The target is an AraC/XylS-type helix-turn-helix domain-containing protein from Halomonas sulfidaeris, and the sequence used may be just one domain of it.

Target sequence: MIRRYAASLPSNADGWLAGLRDPAVGRALRLLHRDCARHWTVAELAREAGMSRTILSERFTALLGIPPMSYLTSWRMQRAASLLSAGTATLAQITDEIGYESEASFSRAFKRMTGLSPAHWRQSARHR

The binder is a 63-residue minibinder with this starting sequence: MSLKVIAIFLLYAIKDFVEYIEEVKKNSKSKGDISEEEKEQIKVKYNNVSILLDRFLKELEKQ

This is the structural model for those sequences.
Amino acid sequence: MIRRYAASLPSNADGWLAGLRDPAVGRALRLLHRDCARHWTVAELAREAGMSRTILSERFTALLGIPPMSYLTSWRMQRAASLLSAGTATLAQITDEIGYESEASFSRAFKRMTGLSPAHWRQSARHR
Amino acid sequence: MSLKVIAIFLLYAIKDFVEYIEEVKKNSKSKGDISEEEKEQIKVKYNNVSILLDRFLKELEKQ
């Protein structure tokens, strides 16, 4: 069943997602996924997605259940978790890759979101 | 994190994996073999999909 679902996805999944619900929100999602390290503001994201700041915030939250900047934080933390699990990147490299200014702020956000420090997350992945 | 957000993360992880497989196929036509770096990246991207699928299924059970 899951295999059949995956096989039916269009070849450009972000295009499929964008075309189903709200093309401008889809553009905003692509921008965030493509360049998550960029110091986005809601105003900048809205401009590049072709919306006003207010409309982006309203439509994005209505569609996804969280505001655009909260989504970006969640995406950054998911990317960090993947990099930590791969085991090759230093904390400094991960911090820079996901657009955080300091390892301390990254570590606090990561623990808040996942319940584990980056070091514990990496150790947990190694012992699976 | 909501089921919808996890689903979007999963879709982008699948897209990333598929696009990388297509890139590896293109490169192998020009250089003949899949490099050790390419093999490692395939495993990393697969693991990311696997982790996200597990998170999706766990969240689905909470619904």

The site is mostly helical, with nonpolar target residues such as Leu64, Tyr71 and Trp75 alongside the polar His33, Gln78 and Ser82. Two binder helices lie against it. Every structure and binding effect here is computed, not measured. Each candidate is made from and compared with the template, the best design so far.

## Position 50

Does serine 50 to lysine help or hinder binding? It is predicted to help. Neither side chain, on the binder's second helix, keeps a steady contact with the target, so the contacts do not explain the gain. Lys50 joins the template.

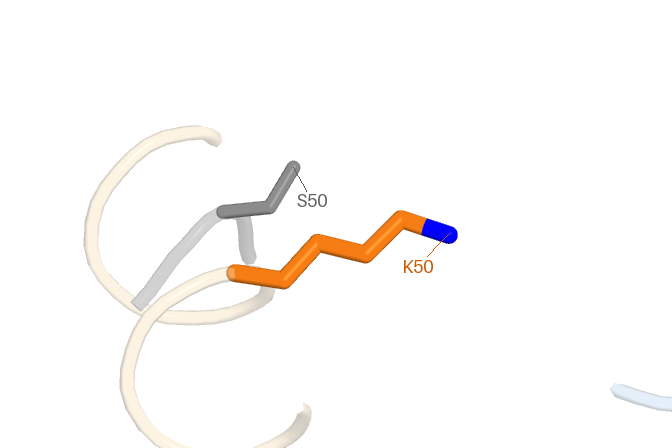
Serine 50 to lysine, with the old side chain gray and the new one orange; target residues, blue in these close-ups, are too distant to be drawn here. The close-ups each come from a single predicted structure, whose polar contacts are dashed; some don't hold up in repeat predictions, and the text doesn't count them.

## Position 44

Is valine 44 to aspartate at least as good as the template? No, its predicted binding falls short. On the second helix, the binder's Val44 rests against the target's Leu83 and Ala86, whereas aspartate keeps only Ala86. The binder's Glu40 also loses a hydrogen bond to the target's Thr88. A charge probably suits this nonpolar patch poorly, and valine stays.

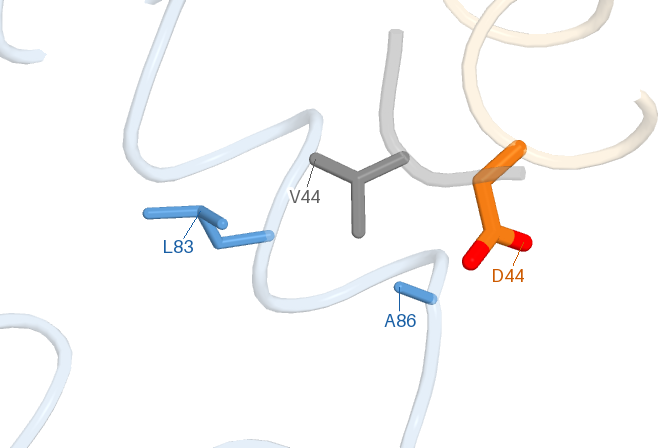
Valine 44 to aspartate, beside the target's Leu83 and Ala86.

## Position 5

Does valine 5 to tyrosine improve or spoil binding? It is predicted to spoil it badly. Val5, on the binder's first helix, nestles against the target's Ile66 and Tyr71, but the candidate cannot be placed reliably. The ring may be too large for the space, and valine is retained.

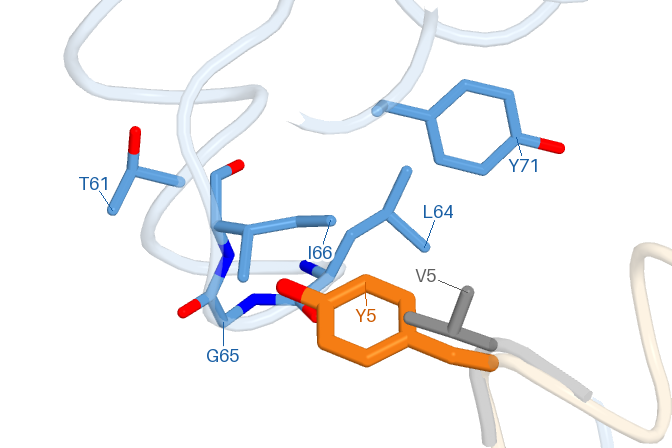
Valine 5 to tyrosine, overlaid on the template's pose near the target's Leu64, Ile66 and Tyr71.

## Position 9

What is the verdict on phenylalanine 9 to aspartate? It is a major hindrance to modelled binding. From the first helix, the binder's Phe9 lies against the target's Tyr71, Ser74, Trp75 and Gln78. With aspartate, no convincing complex emerges, probably because a small charged group cannot replace a ring among aromatic neighbors. Phe9 stays.

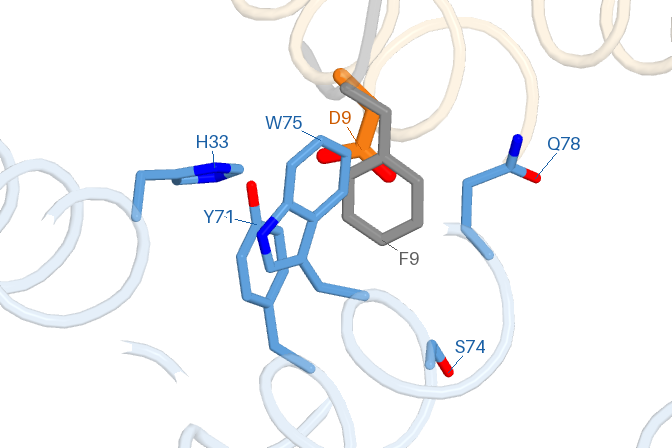
Phenylalanine 9 to aspartate, overlaid on the template's pose near the target's Tyr71, Ser74, Trp75 and Gln78.

## Positions 1 and 48

Does pairing methionine 1 to proline with asparagine 48 to leucine clear the template's bar? Yes, it surpasses it in predicted binding. At the binder's tip, Met1 has no steady contact and proline only grazes the target's Ser74. On the second helix, Asn48 hydrogen-bonds to the target's Gln78 and touches Ser82. Leucine gives up that bond but packs against the target's Trp75, Gln78, Arg79 and Ser82, with a backbone hydrogen bond to Ser82.

The binder's Val5, Val44 and Arg55 also gain contacts. Broader nonpolar packing is a plausible cause, though neither mutation is tested alone. Both are carried forward.

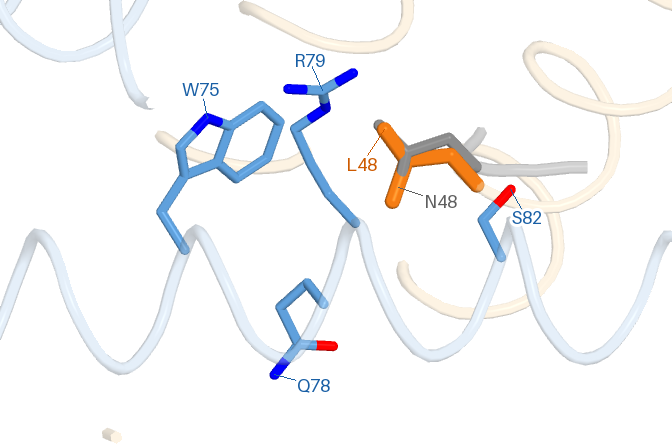
Asparagine 48 to leucine, with the target's Trp75, Gln78, Arg79 and Ser82.

## Position 51

Is binding better or worse after isoleucine 51 to phenylalanine? It is predicted to be far worse. The binder's Ile51, on the second helix, sits against the target's Ala81 and Ser82. This candidate's placement is uncertain, leaving no new contacts to explain the drop. The template is unchanged.

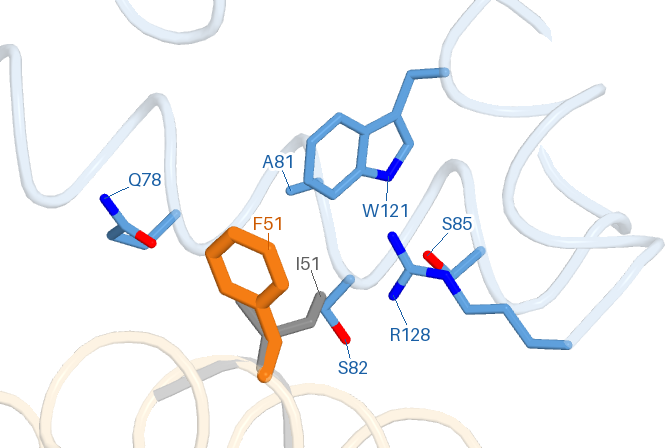
Isoleucine 51 to phenylalanine, overlaid on the template's pose near the target's Gln78, Ala81, Ser82 and Trp121.

## Positions 47, 51 and 55

Do asparagine 47 to serine, isoleucine 51 to valine and arginine 55 to tyrosine together help or hinder? They greatly hinder predicted binding. All lie on the binder's second helix. Ser47 trades packing against the target's Ser82 for a hydrogen bond to its backbone. Val51 only brushes the target's Gln78, Ala81, Ser85 and Trp121, and Tyr55 touches Gln78 without arginine's hydrogen bond.

The binder shifts, and its Lys4 loses the target's Leu64. The fit appears looser, but no single mutation can be blamed, and none is kept.

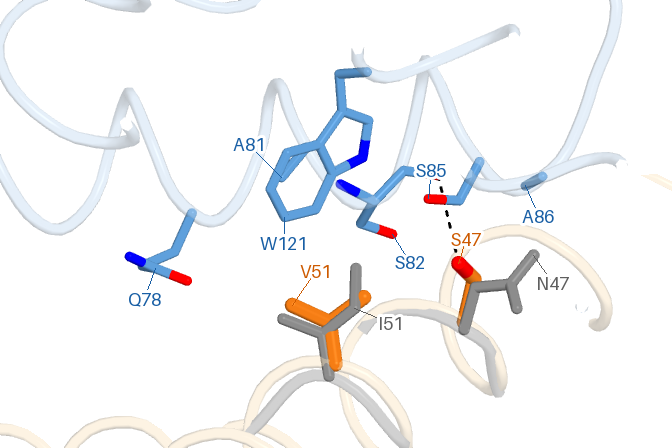
Isoleucine 51 to valine and asparagine 47 to serine, near the target's Gln78, Ala81, Ser82, Ser85 and Trp121.

## Positions 8 and 55

Can isoleucine 8 to leucine with arginine 55 to glutamate match the template? No, predicted binding falls far short. On the first helix, the binder's Ile8 lightly touches the target's Leu29, Leu64 and Tyr71, while its Arg55 packs against and hydrogen-bonds to the target's Gln78. The candidate has no dependable pose. Either the altered branching or the shorter, oppositely charged side chain could be responsible, and both are dropped.

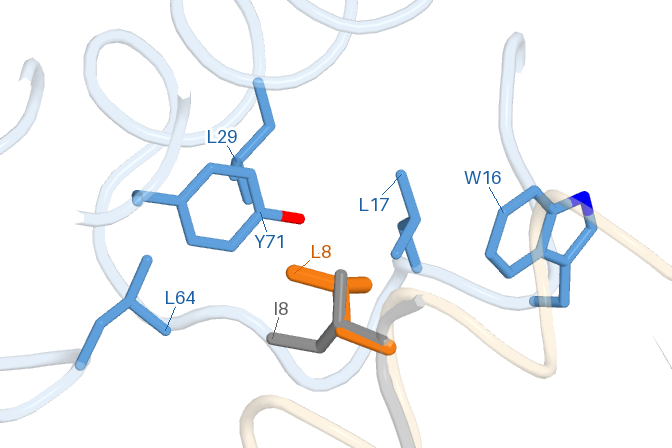
Isoleucine 8 to leucine, overlaid on the template's pose near the target's Leu29, Leu64 and Tyr71.

## Position 40

Does glutamate 40 to lysine tend to improve or spoil binding? It improves it in the prediction. Glu40, on the binder's second helix, only skims the target's Ala86 and Thr88, and lysine has no lasting contact. The charge reversal may matter, but the contacts offer no explanation. Lys40 enters the template.

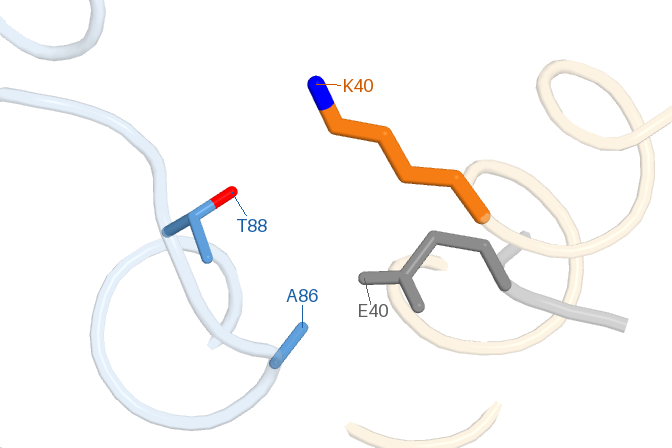
Glutamate 40 to lysine, near the target's Ala86 and Thr88.

## Positions 4, 9 and 55

What is the verdict on combining lysine 4 to phenylalanine, phenylalanine 9 to tyrosine and arginine 55 to glutamine? They are a severe hindrance to computed binding, with no trustworthy pose. In the template, the binder's Lys4 touches the target's Leu64 and hydrogen-bonds to the Leu63 backbone, which phenylalanine's side chain cannot do. Tyrosine adds a hydroxyl beside the target's Tyr71 and Trp75, and glutamine shortens the reach toward its Gln78. Any of these might contribute, and none is adopted.

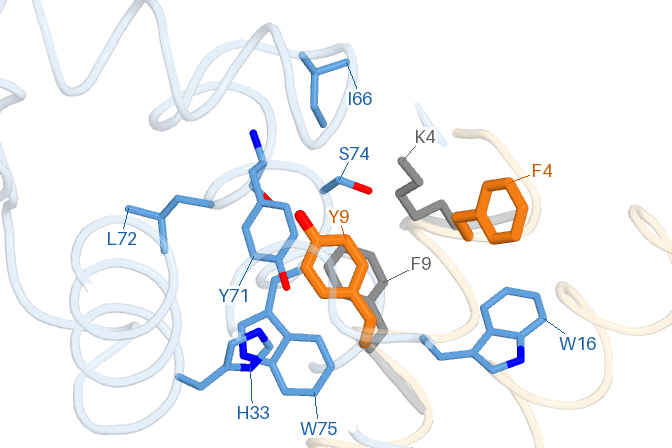
Phenylalanine 9 to tyrosine and lysine 4 to phenylalanine, overlaid on the template's pose near the target's Trp16, His33, Tyr71 and Trp75.

## Position 8

Does isoleucine 8 to phenylalanine hold up against the template? No, it is predicted to bind far less well. The binder's Ile8 makes glancing contact with the target's Trp16, Leu17, Leu29, Leu64 and Tyr71, yet the larger ring yields no credible complex. This nonpolar spot may require a particular shape, so isoleucine stays.

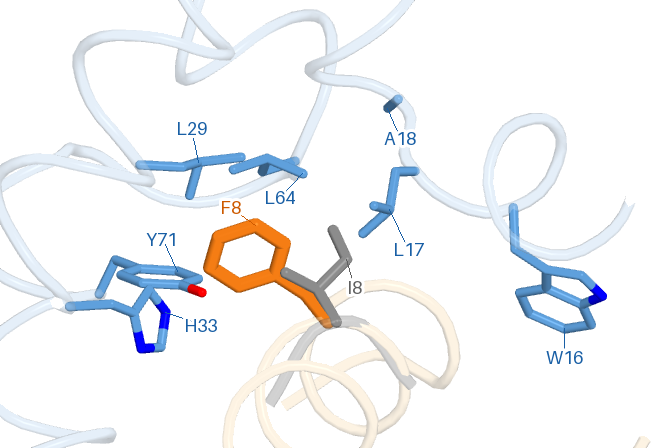
Isoleucine 8 to phenylalanine, overlaid on the template's pose near the target's Trp16, Leu17, Leu29, Leu64 and Tyr71.

## Position 11

Would leucine 11 to arginine improve or spoil binding? It is expected to spoil it severely. Leu11, on the binder's first helix, leans on the target's Leu17, and with arginine the binder's position becomes uncertain. A charged side chain probably substitutes poorly in this hydrophobic pairing. Leucine remains.

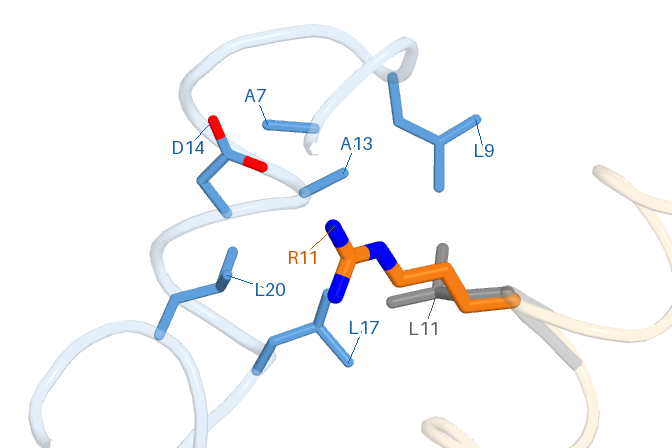
Leucine 11 to arginine, overlaid on the template's pose near the target's Leu9, Leu17 and Leu20.

## Position 15

Is lysine 15 to methionine a help, a hindrance or neither? It is a large predicted hindrance. Lys15, on the binder's first helix, has no steady target contact, yet the candidate cannot be placed with confidence. The contacts do not say why, and methionine is discarded.

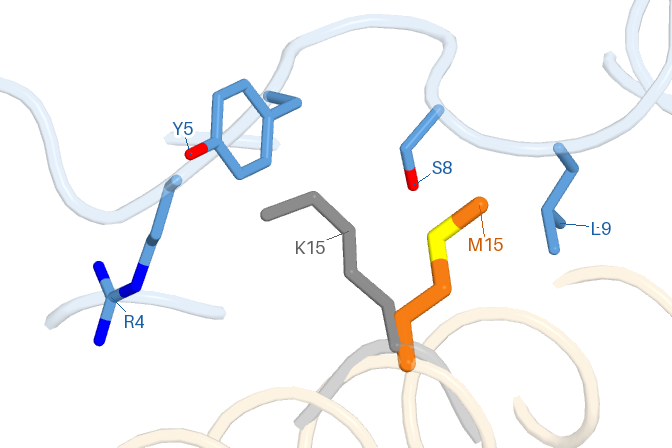
Lysine 15 to methionine, overlaid on the template's pose near the target's Arg4, Tyr5, Ser8 and Leu9.

## Positions 1, 23 and 55

Does a candidate with proline 1 to serine, glutamate 23 to lysine and arginine 55 to serine meet the bar? No, its modelled binding is far below it, with no reliable pose. In the template, Pro1 grazes the target's Ser74 and Gln78, and Glu23, on the first helix, has no steady contact. Serine is probably too short to keep the binder's Arg55 bond to the target's Gln78, though that effect is not isolated. The template stands.

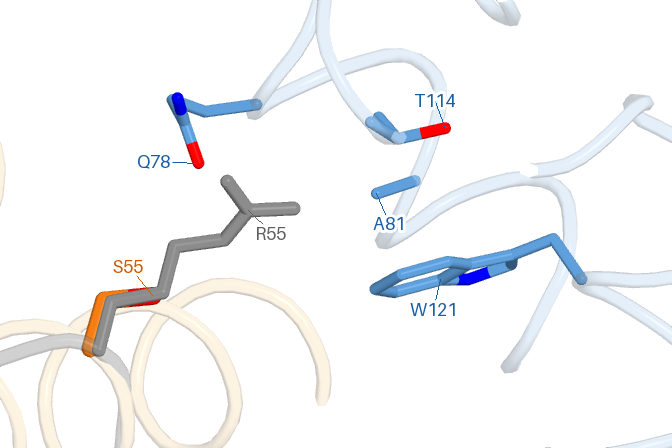
Arginine 55 to serine, overlaid on the template's pose near the target's Gln78, Ala81 and Trp121.

## Position 15 again

Does lysine 15 to glutamine improve or spoil binding? It is predicted to do neither. Like lysine, glutamine forms no steady target contact, although the binder's Phe56 now meets the target's Trp16. Since methionine fares so poorly, polarity may matter here more than charge. The template keeps lysine.

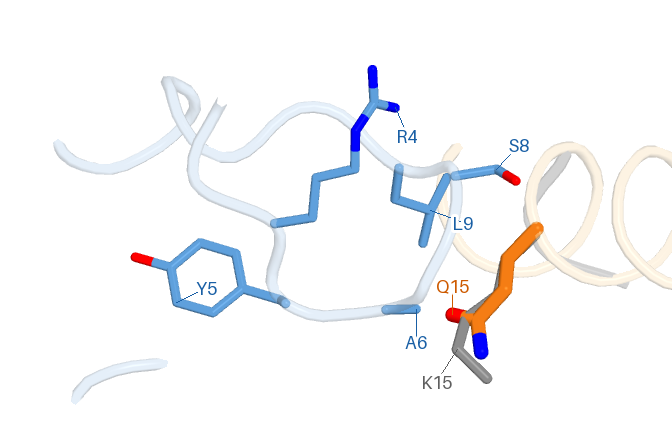
Lysine 15 to glutamine, near the target's Arg4, Tyr5, Ser8 and Leu9.

## Positions 15, 17 and 51

What is the verdict on lysine 15 to glutamine, phenylalanine 17 to tyrosine and isoleucine 51 to phenylalanine together? They help predicted binding. The binder's Gln15 now packs against the target's Met1 and Ile2 and hydrogen-bonds to the Ile2 backbone. Neither ring at position 17, on the first helix, has a steady target contact. Phe51 keeps isoleucine's contacts with the target's Ala81 and Ser82 and adds Gln78 and Trp121, a plausible aromatic partner.

The binder's Lys4 gains the target's Trp16 and its Tyr12 gains Ile2, while its Val44 and Leu48 lose some contacts. Gln15 alone is neutral, and Phe51 alone is very harmful in an earlier template lacking Lys40, so the benefit seems to depend on context. All three are carried forward.

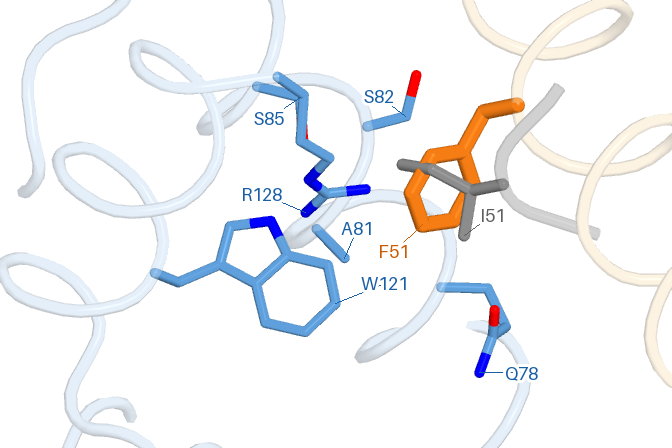
Isoleucine 51 to phenylalanine, with the target's Gln78, Ala81, Ser82 and Trp121.

## Position 18

Is valine 18 to glycine at least as good as the template? Yes, it roughly matches it in predicted binding. Neither residue, on the binder's first helix, steadily touches the target. The binder's Lys4 loses packing against the target's Trp16 and Leu64, and its Tyr12 loses Ile2, apparently at little cost. With no gain, valine stays.

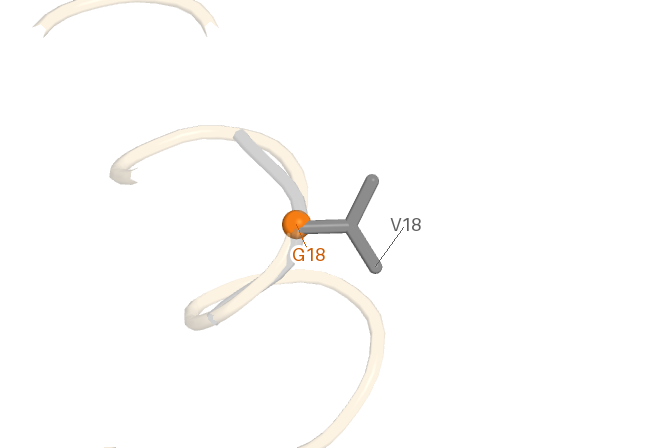
Valine 18 to glycine, with no target residue close enough to be drawn.

## What this target wants

The best design carries Pro1, Gln15, Tyr17, Lys40, Leu48, Lys50 and Phe51. It is predicted to bind far better than the start, with a confidently modelled interface.

Final sequence: PSLKVIAIFLLYAIQDYVEYIEEVKKNSKSKGDISEEEKKQIKVKYNLVKFLLDRFLKELEKQ

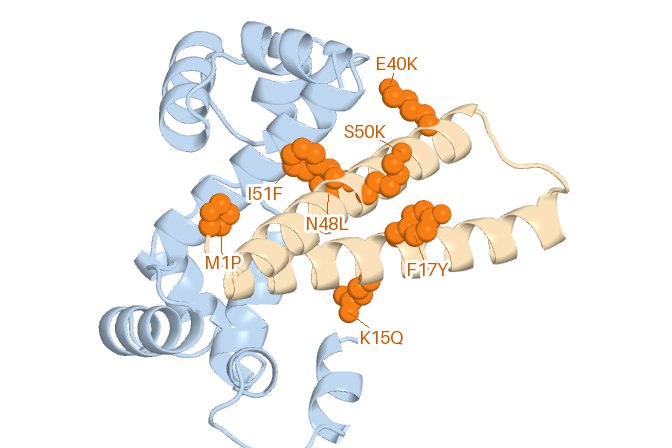
The final complex, with the target pale blue, the binder pale orange and side chains that differ from the start as orange spheres.

On the binder's first helix, the predictions favor compact Val5 against the target's Ile66 and Tyr71, and aromatic Phe9 against its His33, Tyr71, Trp75 and Gln78. They also favor aliphatic Ile8 and Leu11 and a polar residue at 15. The binder's Lys4 bonds to the target's Leu63 backbone, while its Ala7 and Tyr12, never mutated, rest against the target's Trp16 and around His33 respectively.

On the second helix, the favored design sets nonpolar Leu48 and Leu52 against the target's Trp75, and Phe51 against its Trp121, a ring that succeeds only alongside other mutations. The binder's Arg55 hydrogen-bonds to the target's Gln78, and every candidate replacing it fares far worse, though each has other mutations too. Lysines at 40 and 50 are favored without steady contacts.

The predictions argue against large rings at binder positions 5 and 8, aspartate at 9 or 44, arginine at 11 and methionine at 15.